# Tuning a nanobody against a bacterial cupin

The starting design is a nanobody that rests all three CDR loops on a bacterial cupin type-2 domain-containing protein. Every structure and binding effect here is a computed estimate, not a measurement.

Target: MTKNHFPAAEAETVDAGGGLTRKVGAYNDNLMCVEVSFETGTVAALHSHPHEQITYVVSGRFEFTVGEATYTVGPGDSLYKEPNIVHGATCLEAGVLIDMFTPHREDFL

Starting nanobody: EVQLVESGGGVVQPGGSLRLSCAASGFTIRNYVMYWYRQAAGIERELIARIGVRGLTKYVDSVKGRFTISRDNSENTMYLQMNSLRAEDTGLYYCAAGLARYGPPDEIDYWGQGTLVTVSS

Predicted complex (target, then binder):
């Protein structure tokens, strides 16, 4: 039976390092939705991975680096990150992101 | 002081079994992806199995169906059950741990010292 409903009350908050926490939302082999919470001043260091990624800003304000470009983003904004592009972020005002990956992040499971 | 200590290595005949353990101290493994690496003589250390924070396992093809990785967070320990051992499985077996962080997958924070497995007839 395909699992279609991932209640927020069942999602575990996990320490993701560096002042970040995450909650894995809905996923299957090909897609994954992850809520990531940042405190003001938190830095997600530059990194890359083969997963394609979209980031949607739920709340807060962030300065993202994607490749050689930087963007200041706030609620309702989104970013597309192609496979293996170097990216990172600084949290300017505490908030929440939704990260969407394809394929799923096996290391979160 | 953080440590990962492997045990359970030894000498075994082809077709035999061994169970490796990796006991962690100085940190809890709960939020860590746990790994077994293997190093044969003259070859770079290779990842052979990993187990995620929720228990998702992944193996290299050469050990699938023969090796089983598992974890027990309450005992702060990871295991590798090795069955149907072959001469090519001979090597030094290392456990490793990496925090399941926002950043790159499979970044290793801690390494064990290794336990020797010798498969010989």
């Amino acid at each position: 039976m395909t699992k279609n409903h991932f209640p927020a009350a069942e999602a575990e908050t996990v320490d993701a390092g560096g002042g970040l926490t995450r909650k894995v939302g809905a996923y299957n082999d090909n897609l994954m939705c992850v809520e990531v919470s940042f405190e003001t001043g938190t830095v997600a260091a530059l990194h890359s991975h083969p997963h394609e990624q979209i980031t949607y800003v739920v709340s807060g304000r962030f300065e993202f680096t994607v490749g050689e470009a930087t963007y200041t983003v706030g609620p309702g904004d989104s970013l597309y990150k192609e496979p293996n592009i170097v990216h990172g972020a600084t949290c300017l005002e505490a908030g929440v992101l939704i990260d969407m990956f394809t394929p799923h992040r096996e290391d979160f499971l | 002081e953080v440590q990962l200590v492997e045990s359970g290595g030894g000498v075994v005949q082809p077709g035999g079994s061994l169970r490796l353990s990796c006991a962690a101290s100085g940190f809890t493994i709960r939020n860590y992806v746990m790994y077994w690496y293997r190093q044969a003589a003259g070859i770079e250390r290779e990842l052979i199995a990993r187990i995620g924070v929720r228990g998702l396992t992944k193996y290299v093809d050469s050990v699938k169906g023969r090796f089983t990785i598992s974890r027990d967070n309450s005992e702060n320990t990871m295991y590798l059950q090795m069955n149907s051992l072959r001469a090519e499985d001979t090597g030094l077996y290392y456990c490793a741990a990496g925090l399941a962080r926002y950043g790159p997958p499979d970044e290793i924070d801690y390494w064990g010292q290794g336990t020797l497995v010798t498969v010989s007839s």

Numbering runs sequentially along each chain, not by an antibody scheme. In CDR2, the backbone of Arg54, Gly55 and Leu56 hydrogen-bonds to target Leu109, while Arg50 and Lys58 form salt bridges with target Glu106. In CDR3, Tyr102 nestles among target Leu20, Val36, Ala44 and His47 and hydrogen-bonds to target Asp99. CDR1 touches target Val14 and Asp107.

Each round makes swaps in the reference, the best nanobody so far.

## Round 1

Relative to the reference, serine in place of Asn31, methionine in place of Arg54 and valine in place of Gly103 are predicted to make a much poorer binder. The original residues touch target Val14, Val24, Leu109 and Arg105. The variant cannot be placed reliably, so no contacts explain the drop, and it is discarded.

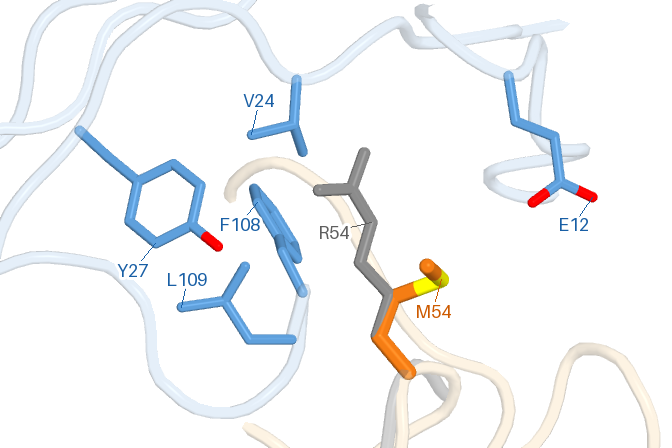
Methionine in place of Arg54, overlaid on the earlier pose near target Val24 and Leu109, with the old side chain gray, the new one orange and target residues blue. In every panel, a dashed line is a polar contact in that particular model; the text follows the consensus of the predictions, so the two can differ.

## Round 2

With lysine in place of Arg54, glutamate in place of Gly55 and glutamine in place of Leu99, the interface is expected to weaken. The backbone bonds to target Leu109 survive, but binder Val53 leaves target Phe108, and binder Tyr102 loses its backbone bond to target Ala16. The cost may therefore arise away from the swapped residues. The reference stays.

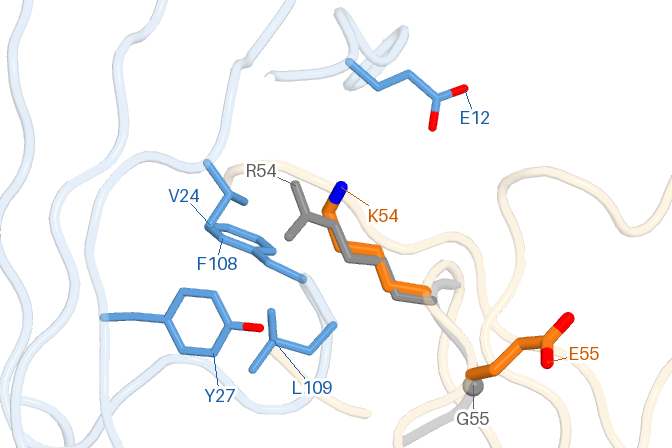
Lysine in place of Arg54 and glutamate in place of Gly55, near target Val24, Phe108 and Leu109.

## Round 3

For phenylalanine in place of Tyr102 and leucine in place of Gly103, the computed call is far worse, and neither is kept. Phenylalanine lacks the hydroxyl that can bond to target Asp99, and leucine adds bulk next door. Either could matter, but no trustworthy pose emerges to tell.

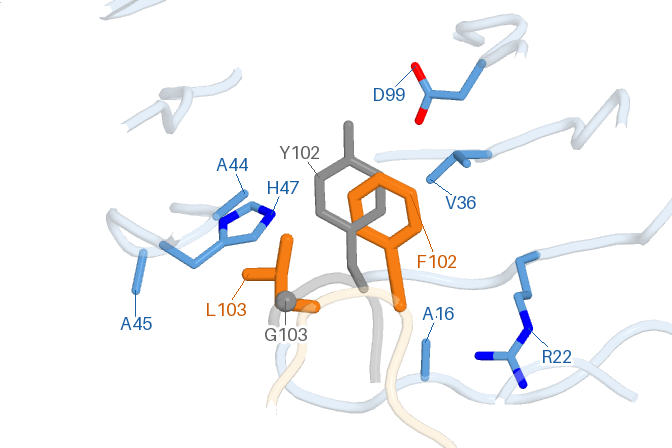
Phenylalanine in place of Tyr102 and leucine in place of Gly103, near target Val36, His47 and Asp99.

## Round 4

If lysine in place of Arg30 and valine in place of Gly103 are introduced, the predicted verdict is essentially no change. Val103 lies against target Ala44 and His47, whereas glycine bonded through its backbone to target Arg105. Contacts appear at target Asp15 and Ala16, but some at target Glu106, Asp107 and Phe108 vanish. Gains and losses plausibly cancel, and the reference stands.

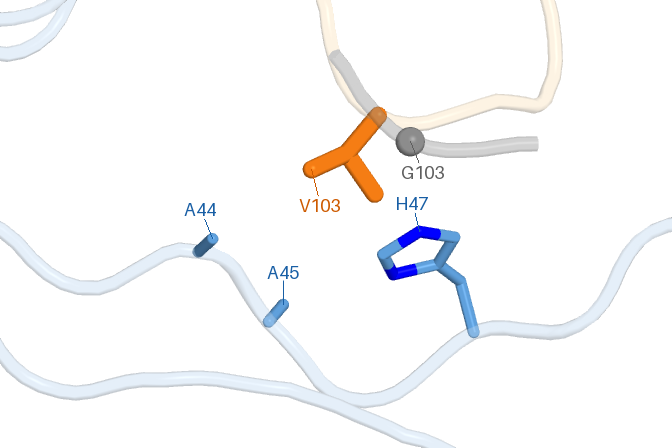
Valine in place of Gly103, beside target Ala44, Ala45 and His47.

## Round 5

With proline in place of Val53, isoleucine in place of Arg54 and tryptophan in place of Gly103, predicted affinity falls sharply. The old residues engage target Phe108, Leu109 and Arg105; the new ones cannot be located with confidence. Tryptophan may be too large for glycine's spot, though nothing isolates it. All three are dropped.

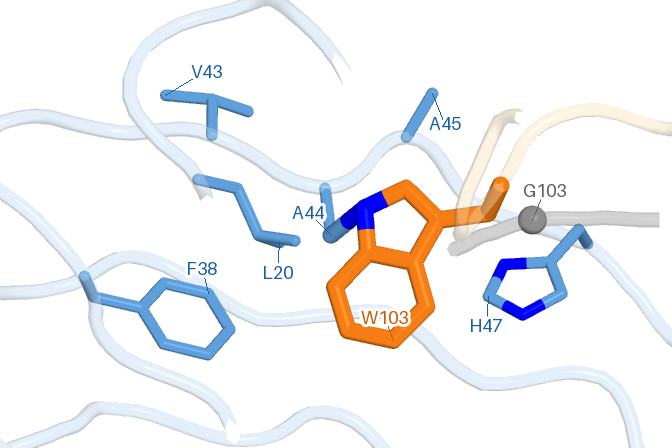
Tryptophan in place of Gly103, near target Leu20, Phe38, Ala44 and His47.

## Round 6

Against the reference, methionine in place of Arg54 and valine in place of Gly103 make a far poorer binder in the prediction, with no dependable pose. This is round 1 without Ser31, so that drop does not require the serine. Since Val103 is tolerated in round 4, methionine or the pairing seems unsuited to this background. The reference is unchanged.

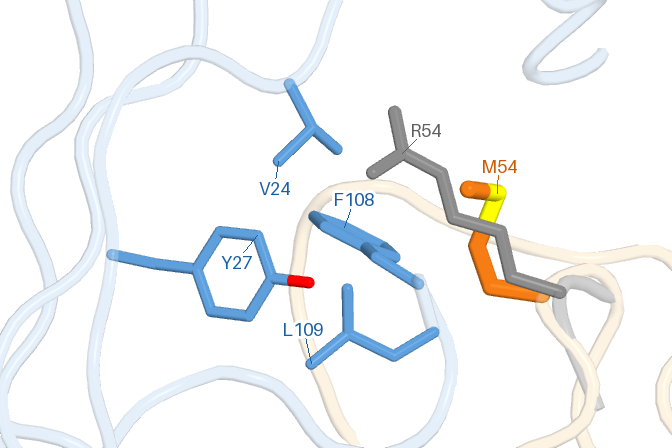
Methionine in place of Arg54, overlaid on the earlier pose near target Val24, Tyr27 and Leu109.

## Round 7

With leucine in place of Gly52, proline in place of Val53 and tyrosine in place of Gly103, the modelled interface becomes much weaker. Binder Gly52 only grazes target Leu109. Replacing two glycines with large residues could crowd or reshape the loops, but the pose is too uncertain to confirm this. The variant is set aside.

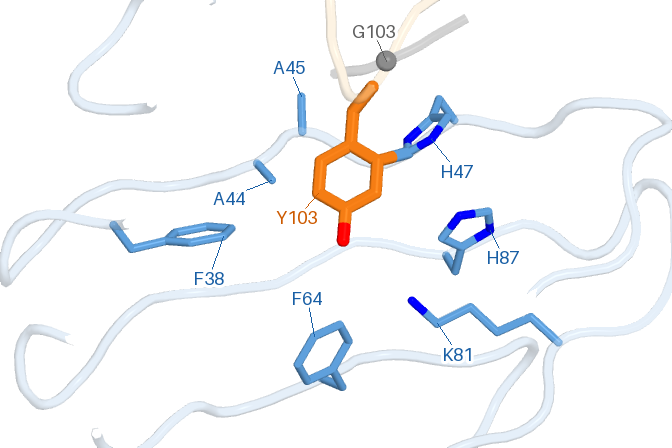
Tyrosine in place of Gly103, near target Phe38, Ala44 and His47.

## Round 8

For lysine in place of Arg30, proline in place of Val53 and methionine in place of Arg54, the computed call is better. Lys30 forms a salt bridge with target Glu12, where arginine had no lasting contact. Pro53 keeps target Phe108 and also reaches Leu109. Met54 preserves arginine's contacts with target Val24 and Leu109.

Proline may steady the loop while methionine suits these nonpolar partners, but the credit is shared. All three swaps enter the new reference.

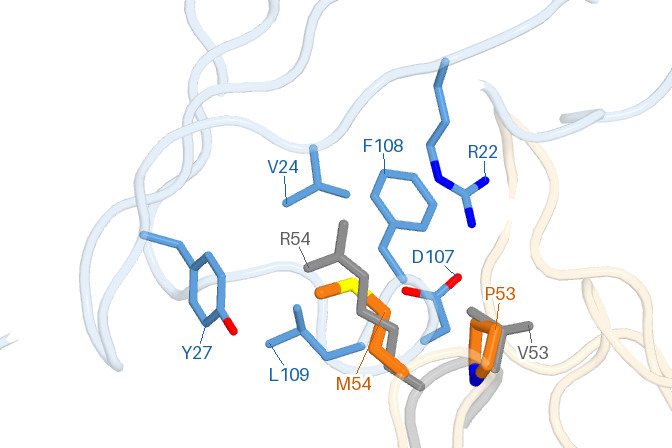
Methionine in place of Arg54 and proline in place of Val53, near target Val24, Phe108 and Leu109.

## Round 9

If serine in place of Asn31, valine in place of Gly103 and serine in place of Pro105 are introduced, the predicted verdict is improvement. Ser31 trades target Val14 for Asp15, hydrogen-bonding to its backbone. Val103 meets target Ala44 and His47, while Ser105 gives up proline's contacts with target His49 and Asp107.

This becomes the reference. It contains every swap from round 1, suggesting that Lys30, Pro53 or Ser105 changes what the nanobody can accommodate.

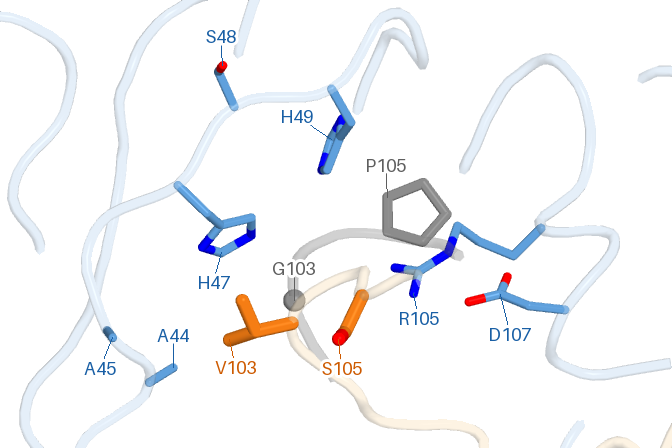
Valine in place of Gly103 and serine in place of Pro105, near target Ala44, His47 and His49.

## Round 10

With glutamate in place of Ser31 and phenylalanine in place of Leu56, predicted affinity drops steeply. Glu31 loses serine's hydrogen bond and brings a negative charge beside target Asp15, a plausible source of repulsion. Phe56 retains leucine's contacts with target Glu106 and Leu109, although its bulk could also contribute. Neither is kept.

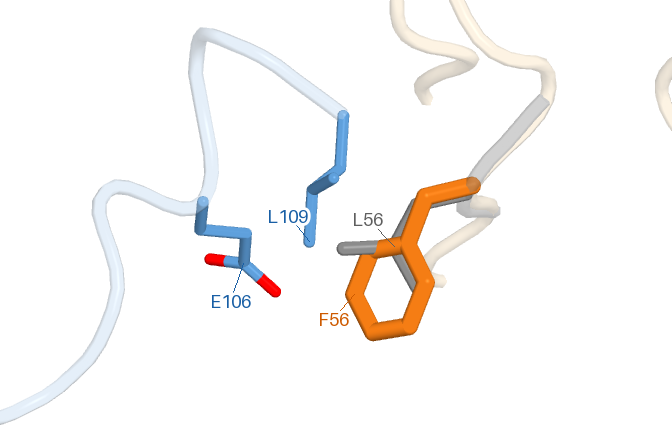
Phenylalanine in place of Leu56, beside target Glu106 and Leu109.

## Round 11

Relative to the reference, tyrosine in place of Lys30, tyrosine in place of Lys58 and tryptophan in place of Tyr102 are expected to make a much poorer binder. The salt bridges to target Glu12 and Glu106 disappear, though Tyr30 still hydrogen-bonds to the former. Trp102 keeps most of tyrosine's partners, including the bond to target Asp99. Lost charge pairing or the larger ring may be responsible. The reference holds.

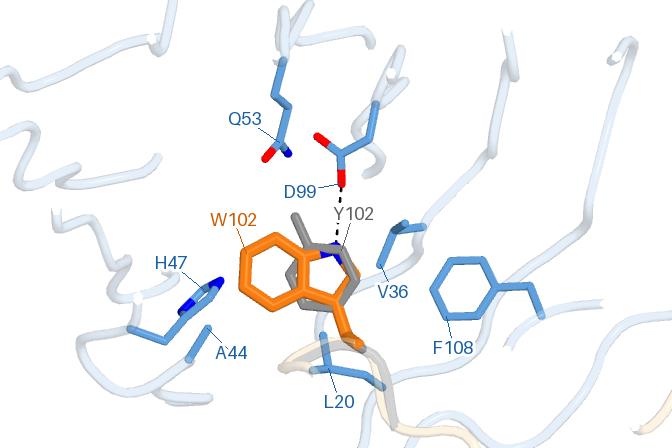
Tryptophan in place of Tyr102, among target Leu20, Val36, His47 and Asp99.

## Round 12

With asparagine in place of Met54 and tryptophan in place of Pro104, the interface is predicted to weaken greatly. Met54 rests on target Val24, Tyr27 and Leu109, and Pro104 on target His47, His49 and Arg105. A short polar group and a bulky ring may fit these spots poorly, but no reliable pose shows it. Both are discarded.

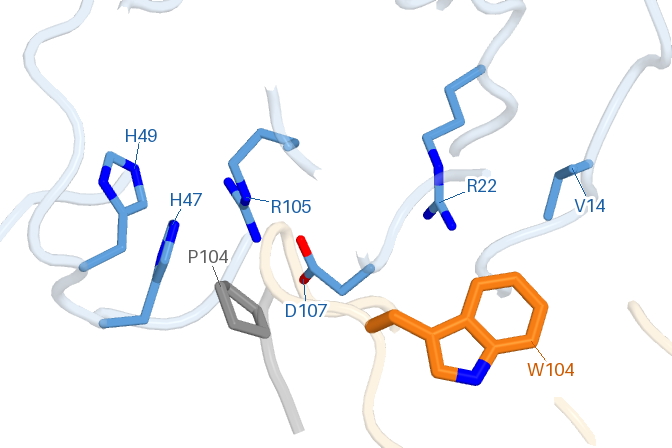
Tryptophan in place of Pro104, near target His47, His49 and Arg105.

## Round 13

For asparagine in place of Arg50 and histidine in place of Arg101, the computed call is far worse, without a settled pose. In the reference, which stays, Arg50 merely brushes target Glu106 and Leu109, and Arg101 bonds to target Arg105 through its backbone. These contacts hardly explain the drop; losing positive charge near acidic target residues might.

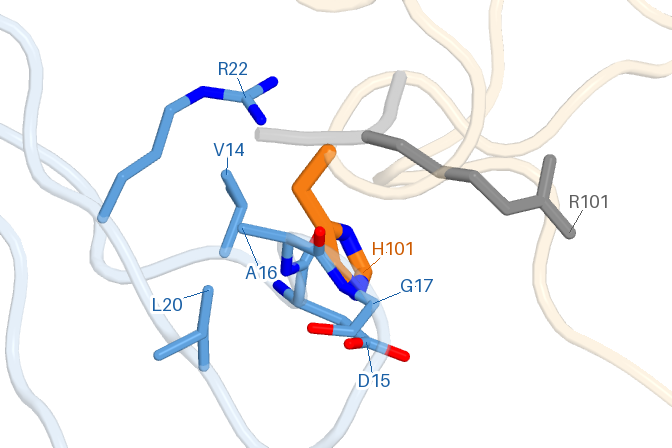
Histidine in place of Arg101, overlaid on the earlier pose near target Asp15, Ala16 and Arg22.

## Round 14

If asparagine in place of Ser31, tyrosine in place of Arg50 and asparagine in place of Met54 are introduced, the predicted verdict is severe impairment. The swaps remove the serine that bonds to target Asp15 and the methionine against target Val24. With no credible pose, the cause remains open, though Asn54 and the loss of Arg50 each recur from earlier setbacks. None is carried forward.

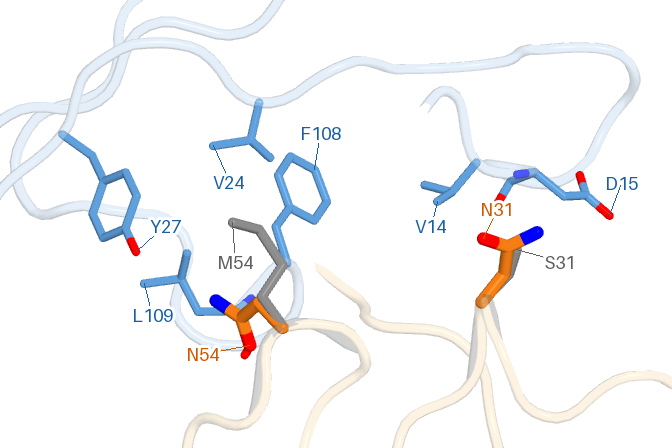
Asparagine in place of both Met54 and Ser31, overlaid on the earlier pose near target Asp15, Val24 and Leu109.

## Round 15

With serine in place of Thr28, arginine in place of Lys30 and aspartate in place of Glu107, predicted affinity is about flat. Binder positions 28 and 107 make no lasting contact before or after. Arg30 still touches target Glu12 but lacks the salt bridge, suggesting that this bridge is dispensable. The reference is retained.

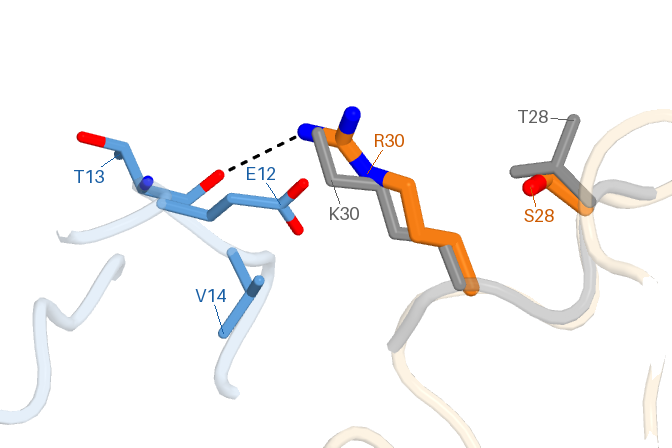
Arginine in place of Lys30 and serine in place of Thr28, near target Glu12, Thr13 and Val14.

## Round 16

Compared with the reference, asparagine in place of Val33 and histidine in place of Leu99 are predicted to make a far poorer binder. Val33 lightly touches target Asp107 and Leu99 leans on target Asp15; neither replacement holds a contact. The nanobody shifts, also losing packing against target Glu12, Tyr27 and Phe108. The two nonpolar residues may help seat the loops, and both stay.

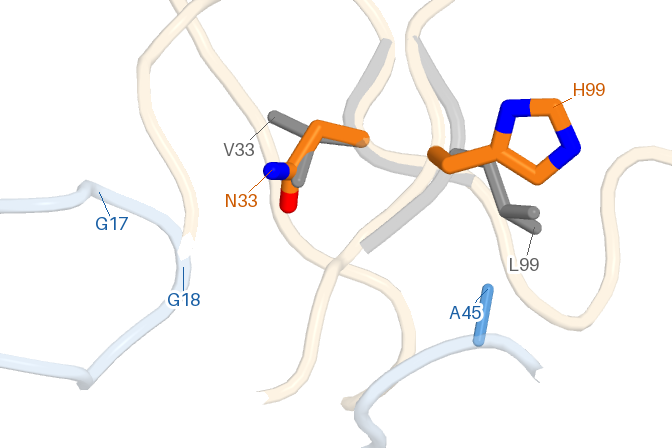
Histidine in place of Leu99 and asparagine in place of Val33, with the old binder overlaid on the new pose, near target Gly17, Gly18 and Ala45.

## Round 17

With aspartate in place of Lys30 and lysine in place of Gly98, the interface is expected to strengthen. Neither new residue steadily touches the target, and the salt bridge to target Glu12 is gone. Elsewhere, binder Val33 and Pro53 regain packing against target Asp107 and Leu109 respectively, and binder Tyr102 adds a hydrogen bond to target Gln53. The benefit appears indirect, perhaps through loop positioning. Both swaps are kept.

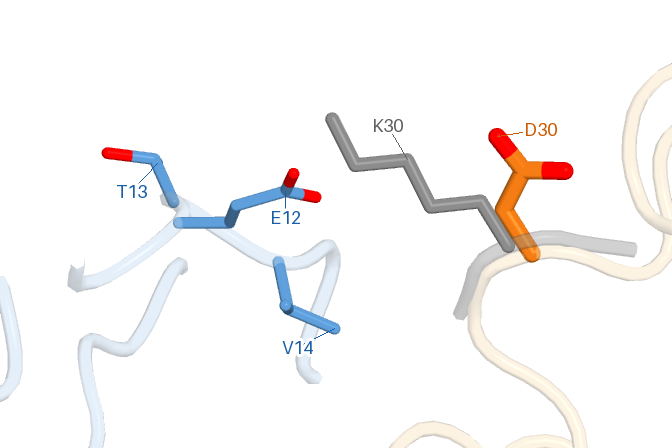
Aspartate in place of Lys30, near target Glu12, Thr13 and Val14.

## The resulting design

The best design overall comes from round 17: EVQLVESGGGVVQPGGSLRLSCAASGFTIDSYVMYWYRQAAGIERELIARIGPMGLTKYVDSVKGRFTISRDNSENTMYLQMNSLRAEDTGLYYCAAKLARYVPSDEIDYWGQGTLVTVSS

It carries Asp30, Ser31, Pro53, Met54, Lys98, Val103 and Ser105. It is predicted to bind far better than the start, with a confidently modelled interface.

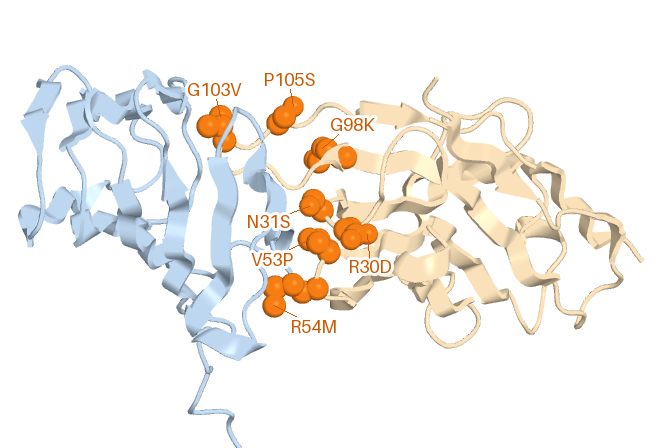
The final complex, with the target pale blue, the binder pale orange and side chains that differ from the start as orange spheres.

## What this target wants

In CDR3, the predictions favor tyrosine at 102, combining a ring against target Leu20, Val36 and Ala44 with hydrogen bonds to target Gln53 and Asp99. Beside it, compact Val103 and Pro104 cover target Ala44, His47 and His49, while the backbone of Ala100 and Arg101 bonds to target Arg22 and Arg105.

In CDR2, they favor nonpolar Pro53, Met54 and Leu56 around target Leu109, intact backbone bonds from positions 54 to 56, and a positive Lys58 facing target Glu106. Elsewhere, small polar Ser31 and nonpolar Leu99 meet target Asp15, and Val33 meets target Asp107.

The predictions lean against residues larger than valine at binder position 103, tryptophan at 104, asparagine at 54, glutamate at 31, polar replacements at 33 and 99, and removing Arg50, Lys58, Arg101 or Tyr102. Each warning comes from combined swaps, so it is tentative. Background matters too: Met54 with Val103 is disfavored on the starting sequence, yet belongs to the design the predictions favor most.